Fitting an antibody to an acidic patch on cytidine deaminase

This site on cytidine deaminase mixes acidic side chains with small hydrophobic ones, spread over helices, strands and loops. A binder has to cover the greasy parts while leaving each carboxylate either a polar partner or access to water. All structures and binding effects described here come from computation, and none has been measured.

The target sequence is: MDKRELMIVAEKAKEMAYAPYSNFKVGAALLAKDGVVFTGCNVENASYGATCCAERVAIFKAVSDGYKDFEAIAISGGKKFTYPCGICRQVLVEFNPDMRVIIGESNGELKEYKASELLPEFFGPKELK

The starting antibody Fv is: VH: QVQLVQSGAEVKKPGSSVKVSCKASGGSFKLRPVSWVRQAPGQGLEWMGGIIGLTDKPNYAQKFQGRVTITADESSAYMELSSLRSEDTAVYYCATMENIPERYGLAYWGQGTLVTVSS VL: DIQMTQSPSTLSASVGDRVTITCRASQNIIHHLAWYQQKPGKAPNLLIYKASILDTGVPSRFSGSGSGTEFTLTISSLQPDDLATYYCQQLRIPYTFGQGTKVEVK

Computed backbone of the complex, before any changes:
């Protein structure tokens, strides 16, 4: 019931981030349908296009562990609200356009969106064929 | 450590409903999913369904679809079973997972609630 | 729903014996399996999650193995405290339990 608890897990997850180029650590906590939580943190690359965001790390770990049904994701970044990038928004809607996306600041304020609200008119599985 | 405390034993007539409660002692059902598991006398464990407080979306075993309703608030979870039959005589448990990422399995169990359905 | 089949239903063994209990899933569940111990009149206790990882405080004589559709719980040297009924549970919603294996002293 408490999105603050999921955010706390995301905040803890950012401690492991590899962000030597930006010094901007992000953590994510992904809630599966049955209540199992997966974490991720950003992993930067000197070739910036190869960087993997915290959200994608969490989702890829979960999918690799056989989980594909996700209910919510919390994303913890710096002092300001850290929104998912466009690639991450596309990845979120792939699995659940109704996924609850919880975004927070280090000051404890939270905002919540539906994944489809962050990516209007998204390209989804229906668009293939 | 979370402790789960359930409501007391009940005796019910066939065709009626029962509602069993489960309270998290010293904590809440915030991220903790709760499962309901029953055990008829001399029989094995049977998962009935569960709910996560964050989503307020229950999941039910096919056998109980249409008869079971699982709800939760911040500190308590409830399981209601309707249209009771003598075969529903069982001990009913609530159980939950450890509150650690990627840990699963029902780590914490209530003491059980005996529901007797007598005809 | 995924069916879980345990064998044997009842097992008689002496203290010190190696005990093996098997569980078969009706479809691939990868490693989404837990094992429980239940003593008479008490709630079950979690022994193993993720098929092979011991829960905190579980004695090292317990081990789990397997993936996919076949899983095994092993007690390397049976102790009197291990006399109980054991259940597997698959953890791909909706969850299901095996029918149980009662371990008795010979």
């Amino acid at each position: 019931m408490d999105k603050r608890e999921l955010m706390i897990v995301a905040e803890k997850a950012k401690e492991m981030a590899y962000a030597p180029y930006s010094n901007f650590k992000v953590g994510a906590a992904l809630l599966a349908k049955d209540g199992v939580v997966f974490t991720g943190c950003n992993v930067e690359n000197a070739s910036y296009g190869a960087t993997c965001c915290a959200e994608r790390v969490a989702i890829f770990k979960a999918v690799s562990d056989g989980y594909k049904d996700f209910e919510a994701i919390a994303i913890s970044g710096g002092k300001k609200f850290t929104y998912p990038c466009g690639i991450c928004r596309q990845v979120l809607v792939e699995f659940n356009p109704d996924m609850r996306v919880i975004i927070g600041e280090s000051n404890g304020e939270l905002k919540e969106y539906k994944a489809s609200e962050l990516l209007p008119e998204f390209f989804g599985p229906k668009e293939l064929k | 450590q979370v402790q789960l405390v359930q409501s007391g034993a009940e005796v019910k007539k066939p065709g009626s409903s029962v509602k069993v409660s489960c309270k998290a002692s010293g904590g809440s059902f915030k991220l903790r999913p709760v499962s309901w598991v029953r055990q008829a006398p001399g029989q094995g464990l049977e998962w009935m369904g569960g709910i996560i407080g964050l989503t307020d979306k229950p999941n039910y075993a096919q056998k109980f679809q249409g008869r079971v309703t699982i709800t939760a608030d911040e500190s308590s979870a409830y399981m209601e079973l309707s249209s009771l039959r003598s075969e529903d005589t069982a001990v009913y448990y609530c159980a939950t997972m450890e509150n650690i990422p990627e840990r699963y399995g029902l780590a914490y169990w209530g003491q059980g609630t005996l529901v007797t359905v007598s005809s | 729903d995924i069916q879980m089949t345990q064998s044997p239903s009842t097992l008689s063994a002496s203290v010190g014996d190696r005990v093996t209990i098997t569980c078969r899933a009706s479809q691939n569940i990868i490693h989404h399996l837990a094992w429980y111990q239940q003593k008479p009149g008490k709630a079950p206790n979690l022994l193993i999650y993720k098929a092979s990882i011991l829960d905190t405080g579980v004695p090292s004589r317990f081990s789990g193995s397997g993936s996919g559709t076949e899983f095994t719980l092993t007690i390397s040297s049976l102790q009197p405290d291990d006399l109980a009924t054991y259940y597997c549970q698959q953890l791909r919603i909706p969850y299901t339990f095996g029918q149980g294996t009662k371990v008795e002293v010979k």

Heavy and light chain residues carry the prefixes H: and L:, and target residues have none. Numbering is sequential along each chain, not by an antibody scheme. Each trial modifies the template, meaning the best design so far, and is compared with it.

Trial 1 makes H:L31I in CDR-H1, where the leucine rests against E5 and L6 of a target helix. The variant probably binds about equally well, going by the prediction. Isoleucine touches the same residues, so the position seems indifferent to where the side chain branches. The template stays.

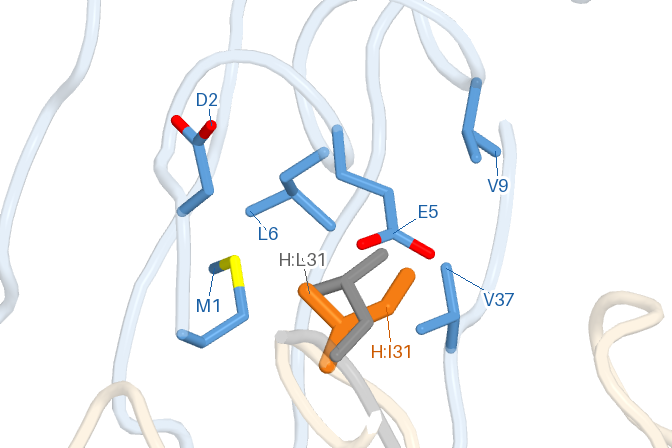
H:L31I beside E5, L6 and V9, with the old side chain gray, the new one orange and target residues blue. Only one of the repeated predictions is pictured each time, with dashes for its possible hydrogen bonds; only those that persist from model to model count as bonds in the text.

Trial 2 makes H:S28N in the same loop, where the serine only grazes E5. With this replacement the complex is predicted to hold much as before. Asparagine forms a hydrogen bond to E5, but perhaps one worth little more than the bonds to water it displaces. The serine is kept.

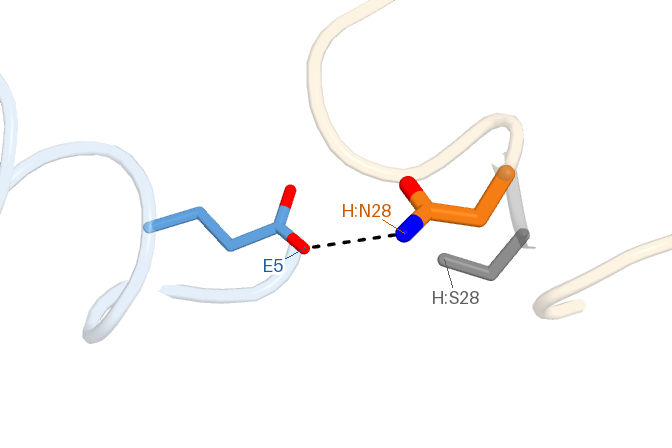
H:S28N next to E5.

Trial 3 combines H:L54F + H:E102D + L:H32L. H:L54 in CDR-H2 lies among D2, K3, L31 and R100, its backbone bonded to R100. H:E102 in CDR-H3 pairs backbones with V37, touches F38 and forms a salt bridge with K61. L:H32 in CDR-L1 bonds to the D65 backbone and leans on G66 and Y67. The variant is predicted to bind far worse and is dropped. It finds no reliable pose, so a bulkier ring, a shorter acid and a lost polar group all remain possible causes.

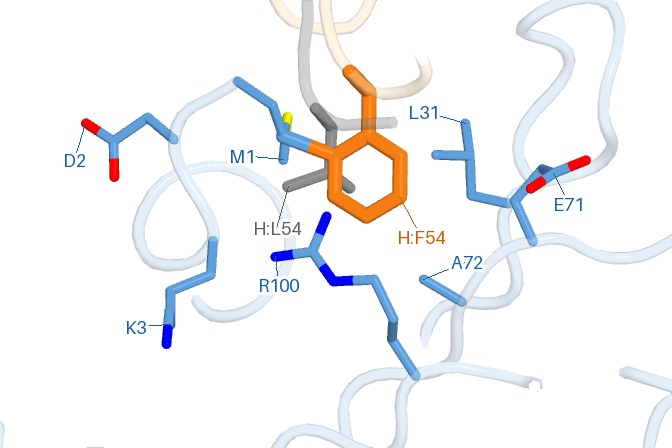
H:L54F with D2, K3, L31 and R100.

Trial 4 pairs H:L31M + H:T55K, replacing the leucine against E5 and L6 and a CDR-H2 threonine against E71. The pair leaves the antibody a much weaker predicted binder and is discarded. Lysine near E71 looks reasonable on paper, but the model cannot place this variant with confidence, and there are no contacts to explain the loss.

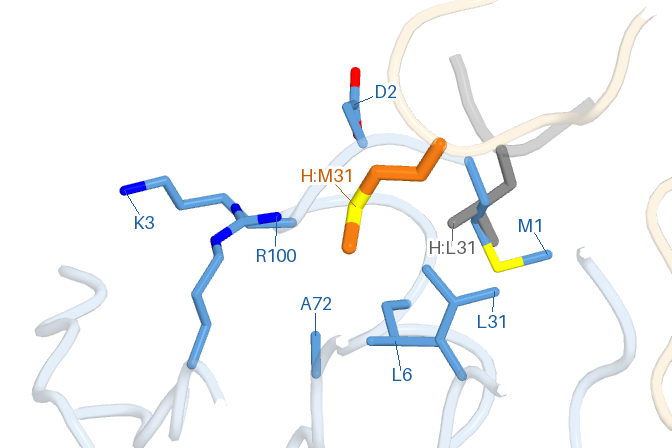
H:L31M with D2, L6 and L31.

Trial 5 makes L:I93L in CDR-L3, where the isoleucine sits against D34. The computed verdict is a gain. Leucine keeps D34 and also reaches K33, probably because branching farther from the backbone suits the contour of this target loop. This becomes the template.

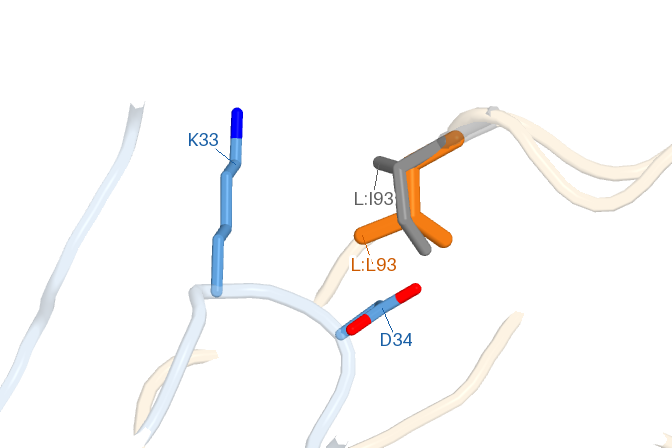
L:I93L beside K33 and D34.

Trial 6 pairs H:P33I + H:N99T. The CDR-H1 proline touches G35, and the CDR-H3 asparagine has no lasting contact. The variant probably binds far better, by the model's account. H:I33 covers G35 and V36, while H:T99 bonds to the G35 backbone and pairs its own backbone with V37. Together they plausibly give this strand both hydrophobic cover and main-chain partners, though neither can be credited alone.

The pose also shifts. H:L54 leaves L31 and R100 to lie against E5 and pair backbones with D2, H:K30 gains a salt bridge to D2, and H:L31 lets go of L6. Both replacements enter the template.

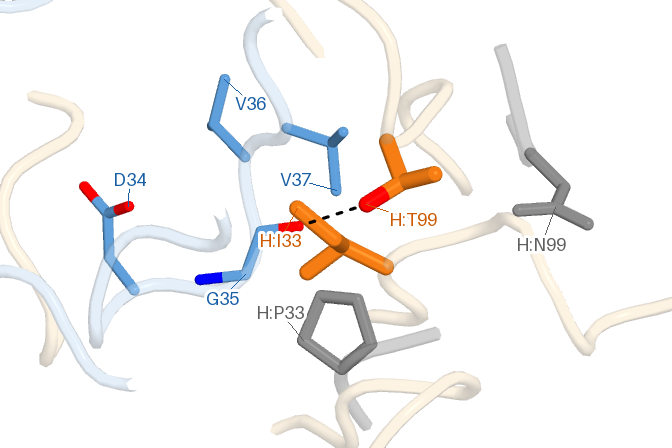
H:P33I + H:N99T along D34, G35, V36 and V37.

Trial 7 pairs H:I33P + H:Y104F. The isoleucine covers G35 and V36, and the CDR-H3 tyrosine now bonds to D65 and rests on Y67. Owing to these replacements, the modelled complex weakens sharply, and no dependable pose emerges. Restoring the proline may undo the fit along the strand, but the tyrosine hydroxyl goes at the same time. Neither change is kept.

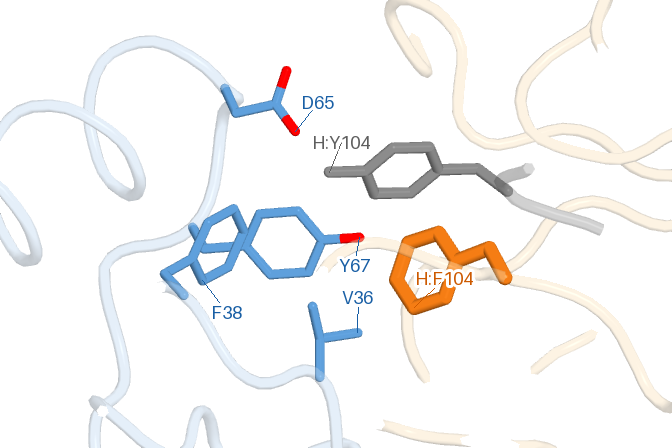
H:Y104F with V36, F38, D65 and Y67.

Trial 8 makes H:I52N in CDR-H2, where the isoleucine lies over D34 and G35. The variant is predicted to bind far worse. Asparagine bonds to the G35 backbone, but H:T99 loses its own bond there and H:I33 comes off G35 and V36. Glycine leaves the main chain exposed, and a hydrophobic lid apparently serves it better than a polar group that may compete with a neighbour. The isoleucine stays.

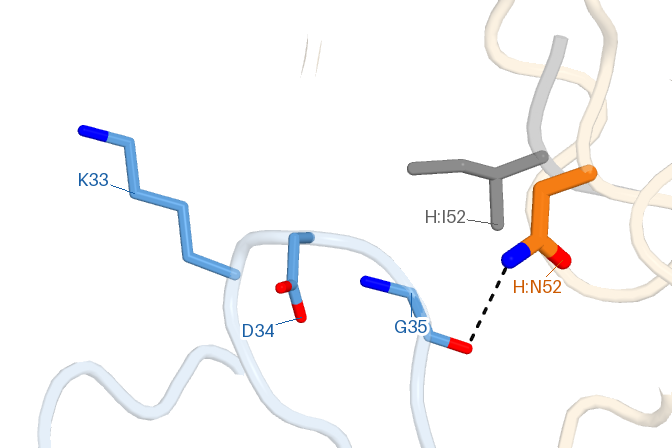
H:I52N beside K33, D34 and G35.

Trial 9 combines H:T55E + H:Y104S + L:L93V. In this template the threonine touches M1, the tyrosine engages D65 and Y67, and the leucine meets D34. The set leaves a far weaker predicted binder and is not retained. H:E55 pairs backbones with M1, touches K3 and forms a salt bridge with R100, and L:V93 adds a backbone bond to D34. However, H:S104 falls out of contact, H:K30 loses its bridge to D2, H:I33 leaves V36 and H:I52 leaves G35. The new polar contacts seem not to repay these losses.

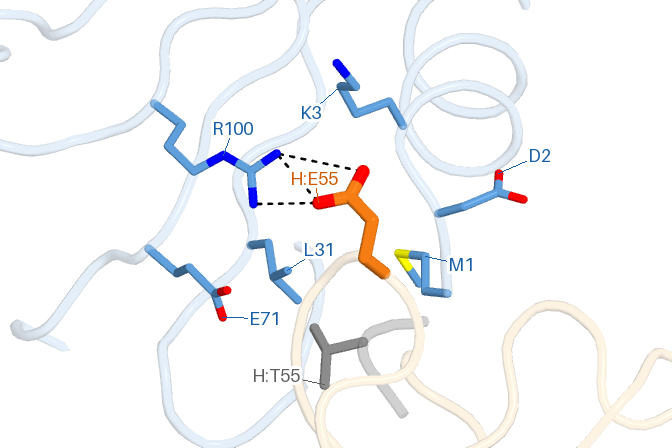
H:T55E with M1, K3, E71 and R100.

Trial 10 pairs H:L54Y + H:T99I, replacing the leucine that meets D2 and E5 and the threonine bonded to G35 and V37. The computed verdict is a large loss, and the template stands. The binding mode is too uncertain to read. As in trial 3, an aromatic ring at H:54 accompanies the loss, which suggests crowding without establishing it.

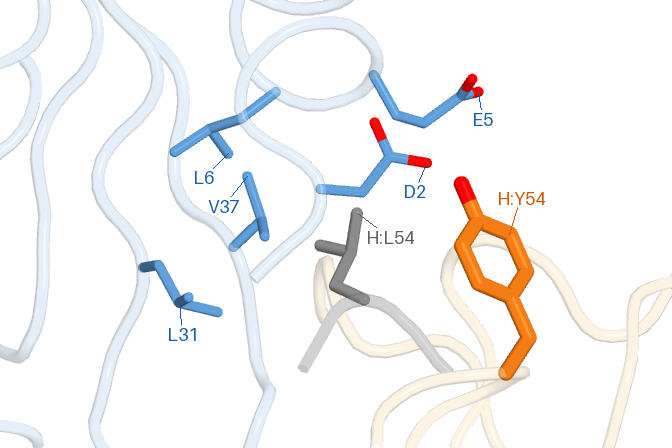
H:L54Y, laid onto the template's pose, with D2, E5, L6, L31 and V37.

Trial 11 pairs H:G53L + H:Y104R. The CDR-H2 glycine has no regular contact, while the tyrosine engages D65 and Y67. The prediction is that this variant probably binds about equally well. H:L53 stays clear of the target, H:R104 lies against V36, and L:H32 gains a hydrogen bond to Y67. The tyrosine's bond to D65 thus looks dispensable, as does the H:T99 bond to G35, which also goes. The template is unchanged.

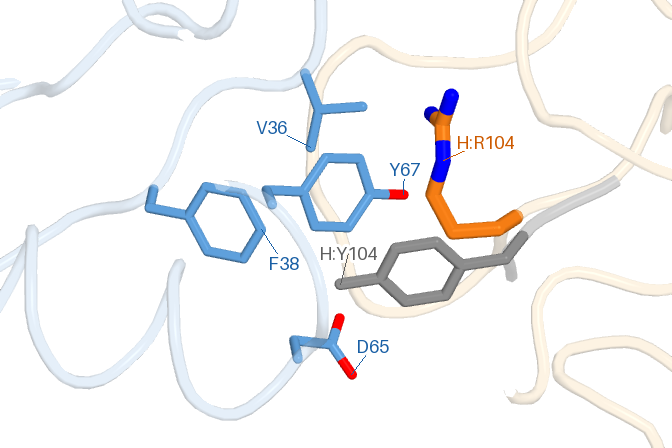
H:Y104R with V36, F38, D65 and Y67.

Trial 12 combines H:I33Q + H:T55M + L:H32Y. The isoleucine covers G35 and V36, the threonine touches M1, and the histidine meets Y67 and G66, bonding to the glycine's backbone. With these replacements the predicted complex weakens greatly, and they are set aside. H:M55 reaches L31, K33 and E71, and L:Y32 bonds to D65. But H:Q33 has no stable contact, H:I100 leaves V9, and H:K57 loses its salt bridge to E71. Uncovering hydrophobic surface may be the main cost.

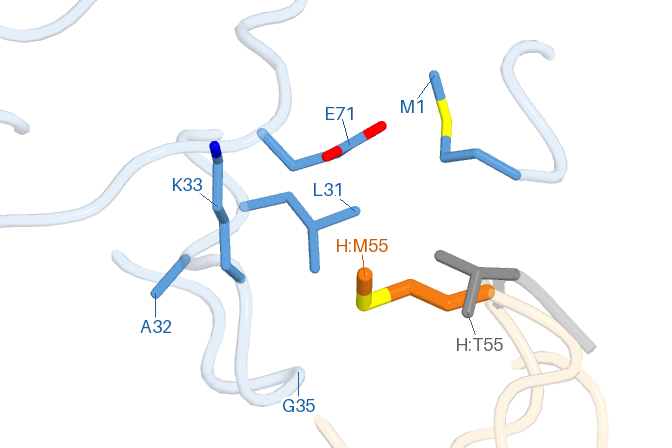
H:T55M with M1, L31, K33 and E71.

Trial 13 pairs H:I52M + H:Y104H, replacing the isoleucine over D34 and G35 and the tyrosine at D65 and Y67. The variant is expected to bind worse and is dropped. Methionine keeps the isoleucine's contacts and histidine bonds to Y67, yet H:I33 slips off V36, H:I100 leaves V9, and H:T99 loses its G35 bond. A more flexible lid may support its neighbours less well, although the histidine could also be responsible.

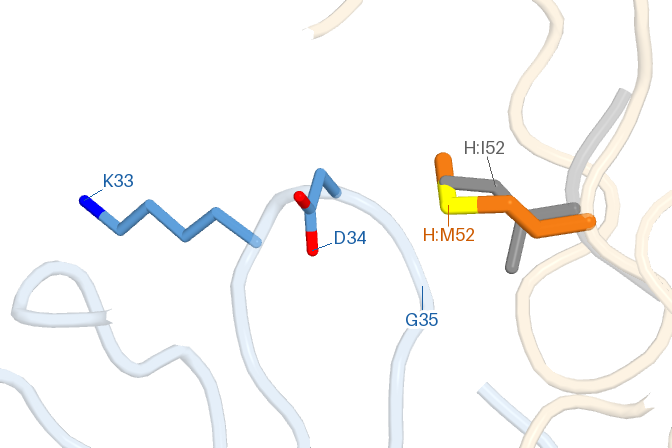
H:I52M beside K33, D34 and G35.

Trial 14 combines H:I52L + L:R92K + L:L93M. The isoleucine and leucine both touch D34, the former also G35. The CDR-L3 arginine forms a salt bridge with D34 and bonds to the G66 backbone. The set leaves the antibody a weaker predicted binder, so the template stays. H:L52 and L:M93 keep their predecessors' contacts, but L:K92 holds neither partner, and the H:K57 bridge to E71 and H:T99 bond to G35 disappear. Lysine preserves the charge, yet probably cannot span two loops as a broad guanidinium can.

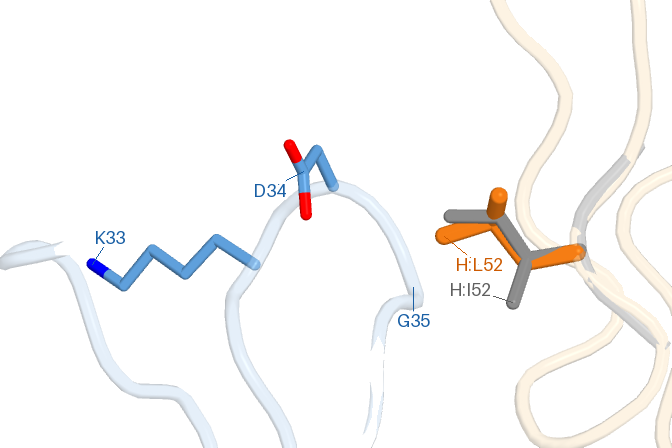
H:I52L beside K33, D34 and G35.

Trial 15 combines H:I33F + H:T99I + L:R92M, replacing the isoleucine on G35 and V36, the threonine bonded to G35 and V37, and the arginine linking D34 and G66. The computed verdict is a heavy loss, and nothing carries forward. H:I99 lies against G35 and V37 and preserves the backbone pairing, but H:F33 and L:M92 make no lasting contact, and H:I52 leaves D34. The ring may fit the strand poorly, and methionine cannot supply arginine's polar bonds.

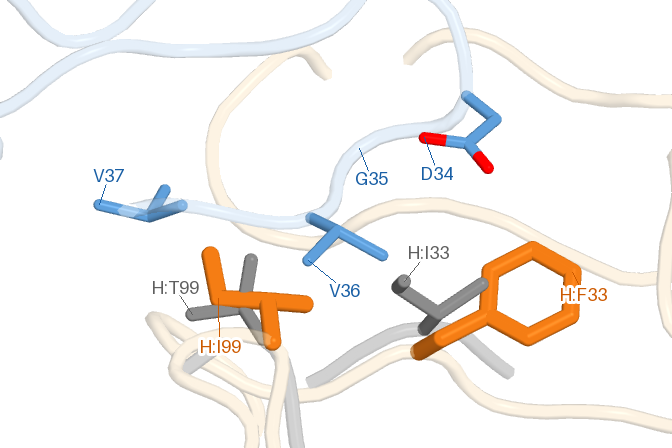
H:T99I + H:I33F along D34, G35, V36 and V37.

Trial 16 combines H:V34F + H:Y104L + L:L93M. The CDR-H1 valine has no regular target contact, the tyrosine engages D65 and Y67, and the leucine meets D34. The variant probably binds better, according to the model, and becomes the template. H:F34 stays off the target, while H:L104 and L:M93 only brush Y67 and D34. H:S28 and H:K30 gain contacts with E5, but H:I33 leaves V36, and H:T99 and L:H31 lose their bonds to the G35 and D65 backbones. These contacts do not explain the gain, which might involve packing within the antibody.

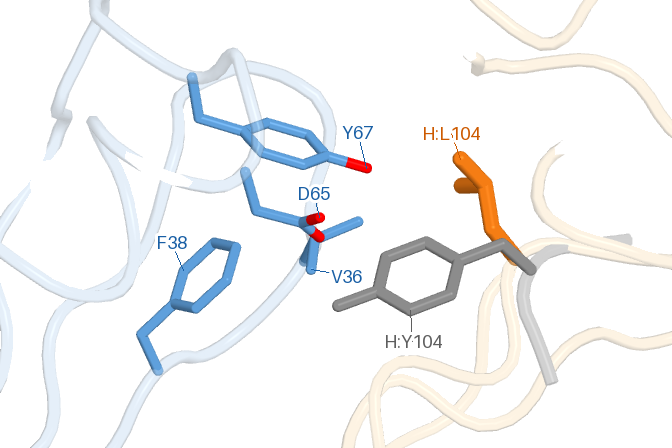
H:Y104L with V36, F38, D65 and Y67.

This template is the best design overall, with a confidently modelled interface and far better predicted binding than the start. It carries H:P33I + H:V34F + H:N99T + H:Y104L + L:I93M.

Its sequence is: VH: QVQLVQSGAEVKKPGSSVKVSCKASGGSFKLRIFSWVRQAPGQGLEWMGGIIGLTDKPNYAQKFQGRVTITADESSAYMELSSLRSEDTAVYYCATMETIPERLGLAYWGQGTLVTVSS VL: DIQMTQSPSTLSASVGDRVTITCRASQNIIHHLAWYQQKPGKAPNLLIYKASILDTGVPSRFSGSGSGTEFTLTISSLQPDDLATYYCQQLRMPYTFGQGTKVEVK

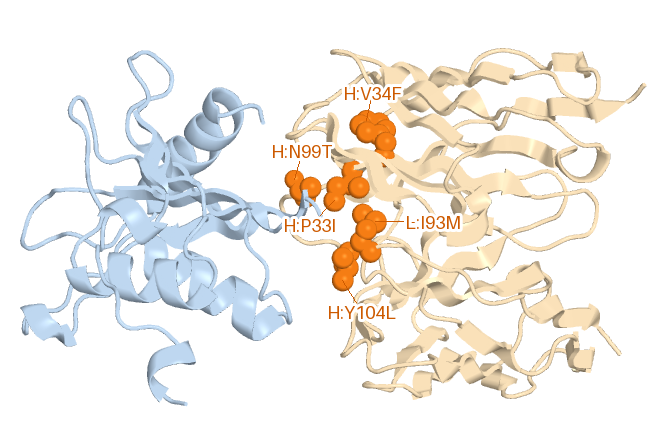
The final complex, with the target pale blue, the binder pale orange and side chains that differ from the start as orange spheres.

The predictions favor close, moderately sized cover over the stretch from D34 to V37: isoleucine at H:52 and H:33, threonine at H:99, and H:I100 reaching from V37 to V9. At the target's N-terminal end they favor aliphatic side chains at H:31 and H:54 and threonine against M1 at H:55, with H:K30 meeting D2 and H:S28 meeting E5. Around D65, G66 and Y67, the preferred design keeps polar and basic partners in L:H31, L:H32, L:K50 and L:R92. H:104 needs neither a ring nor a hydroxyl, and leucine or methionine can serve at L:93.

The clearest thing to avoid is a polar residue such as asparagine at H:52. The predictions also disfavor aromatics at H:54, longer side chains at H:55, isoleucine at H:99, and giving up H:I33 or L:R92, though each was tried only alongside other replacements. Across this acidic site, an added hydrogen bond or salt bridge appears to be worth little if it costs the fit around G35.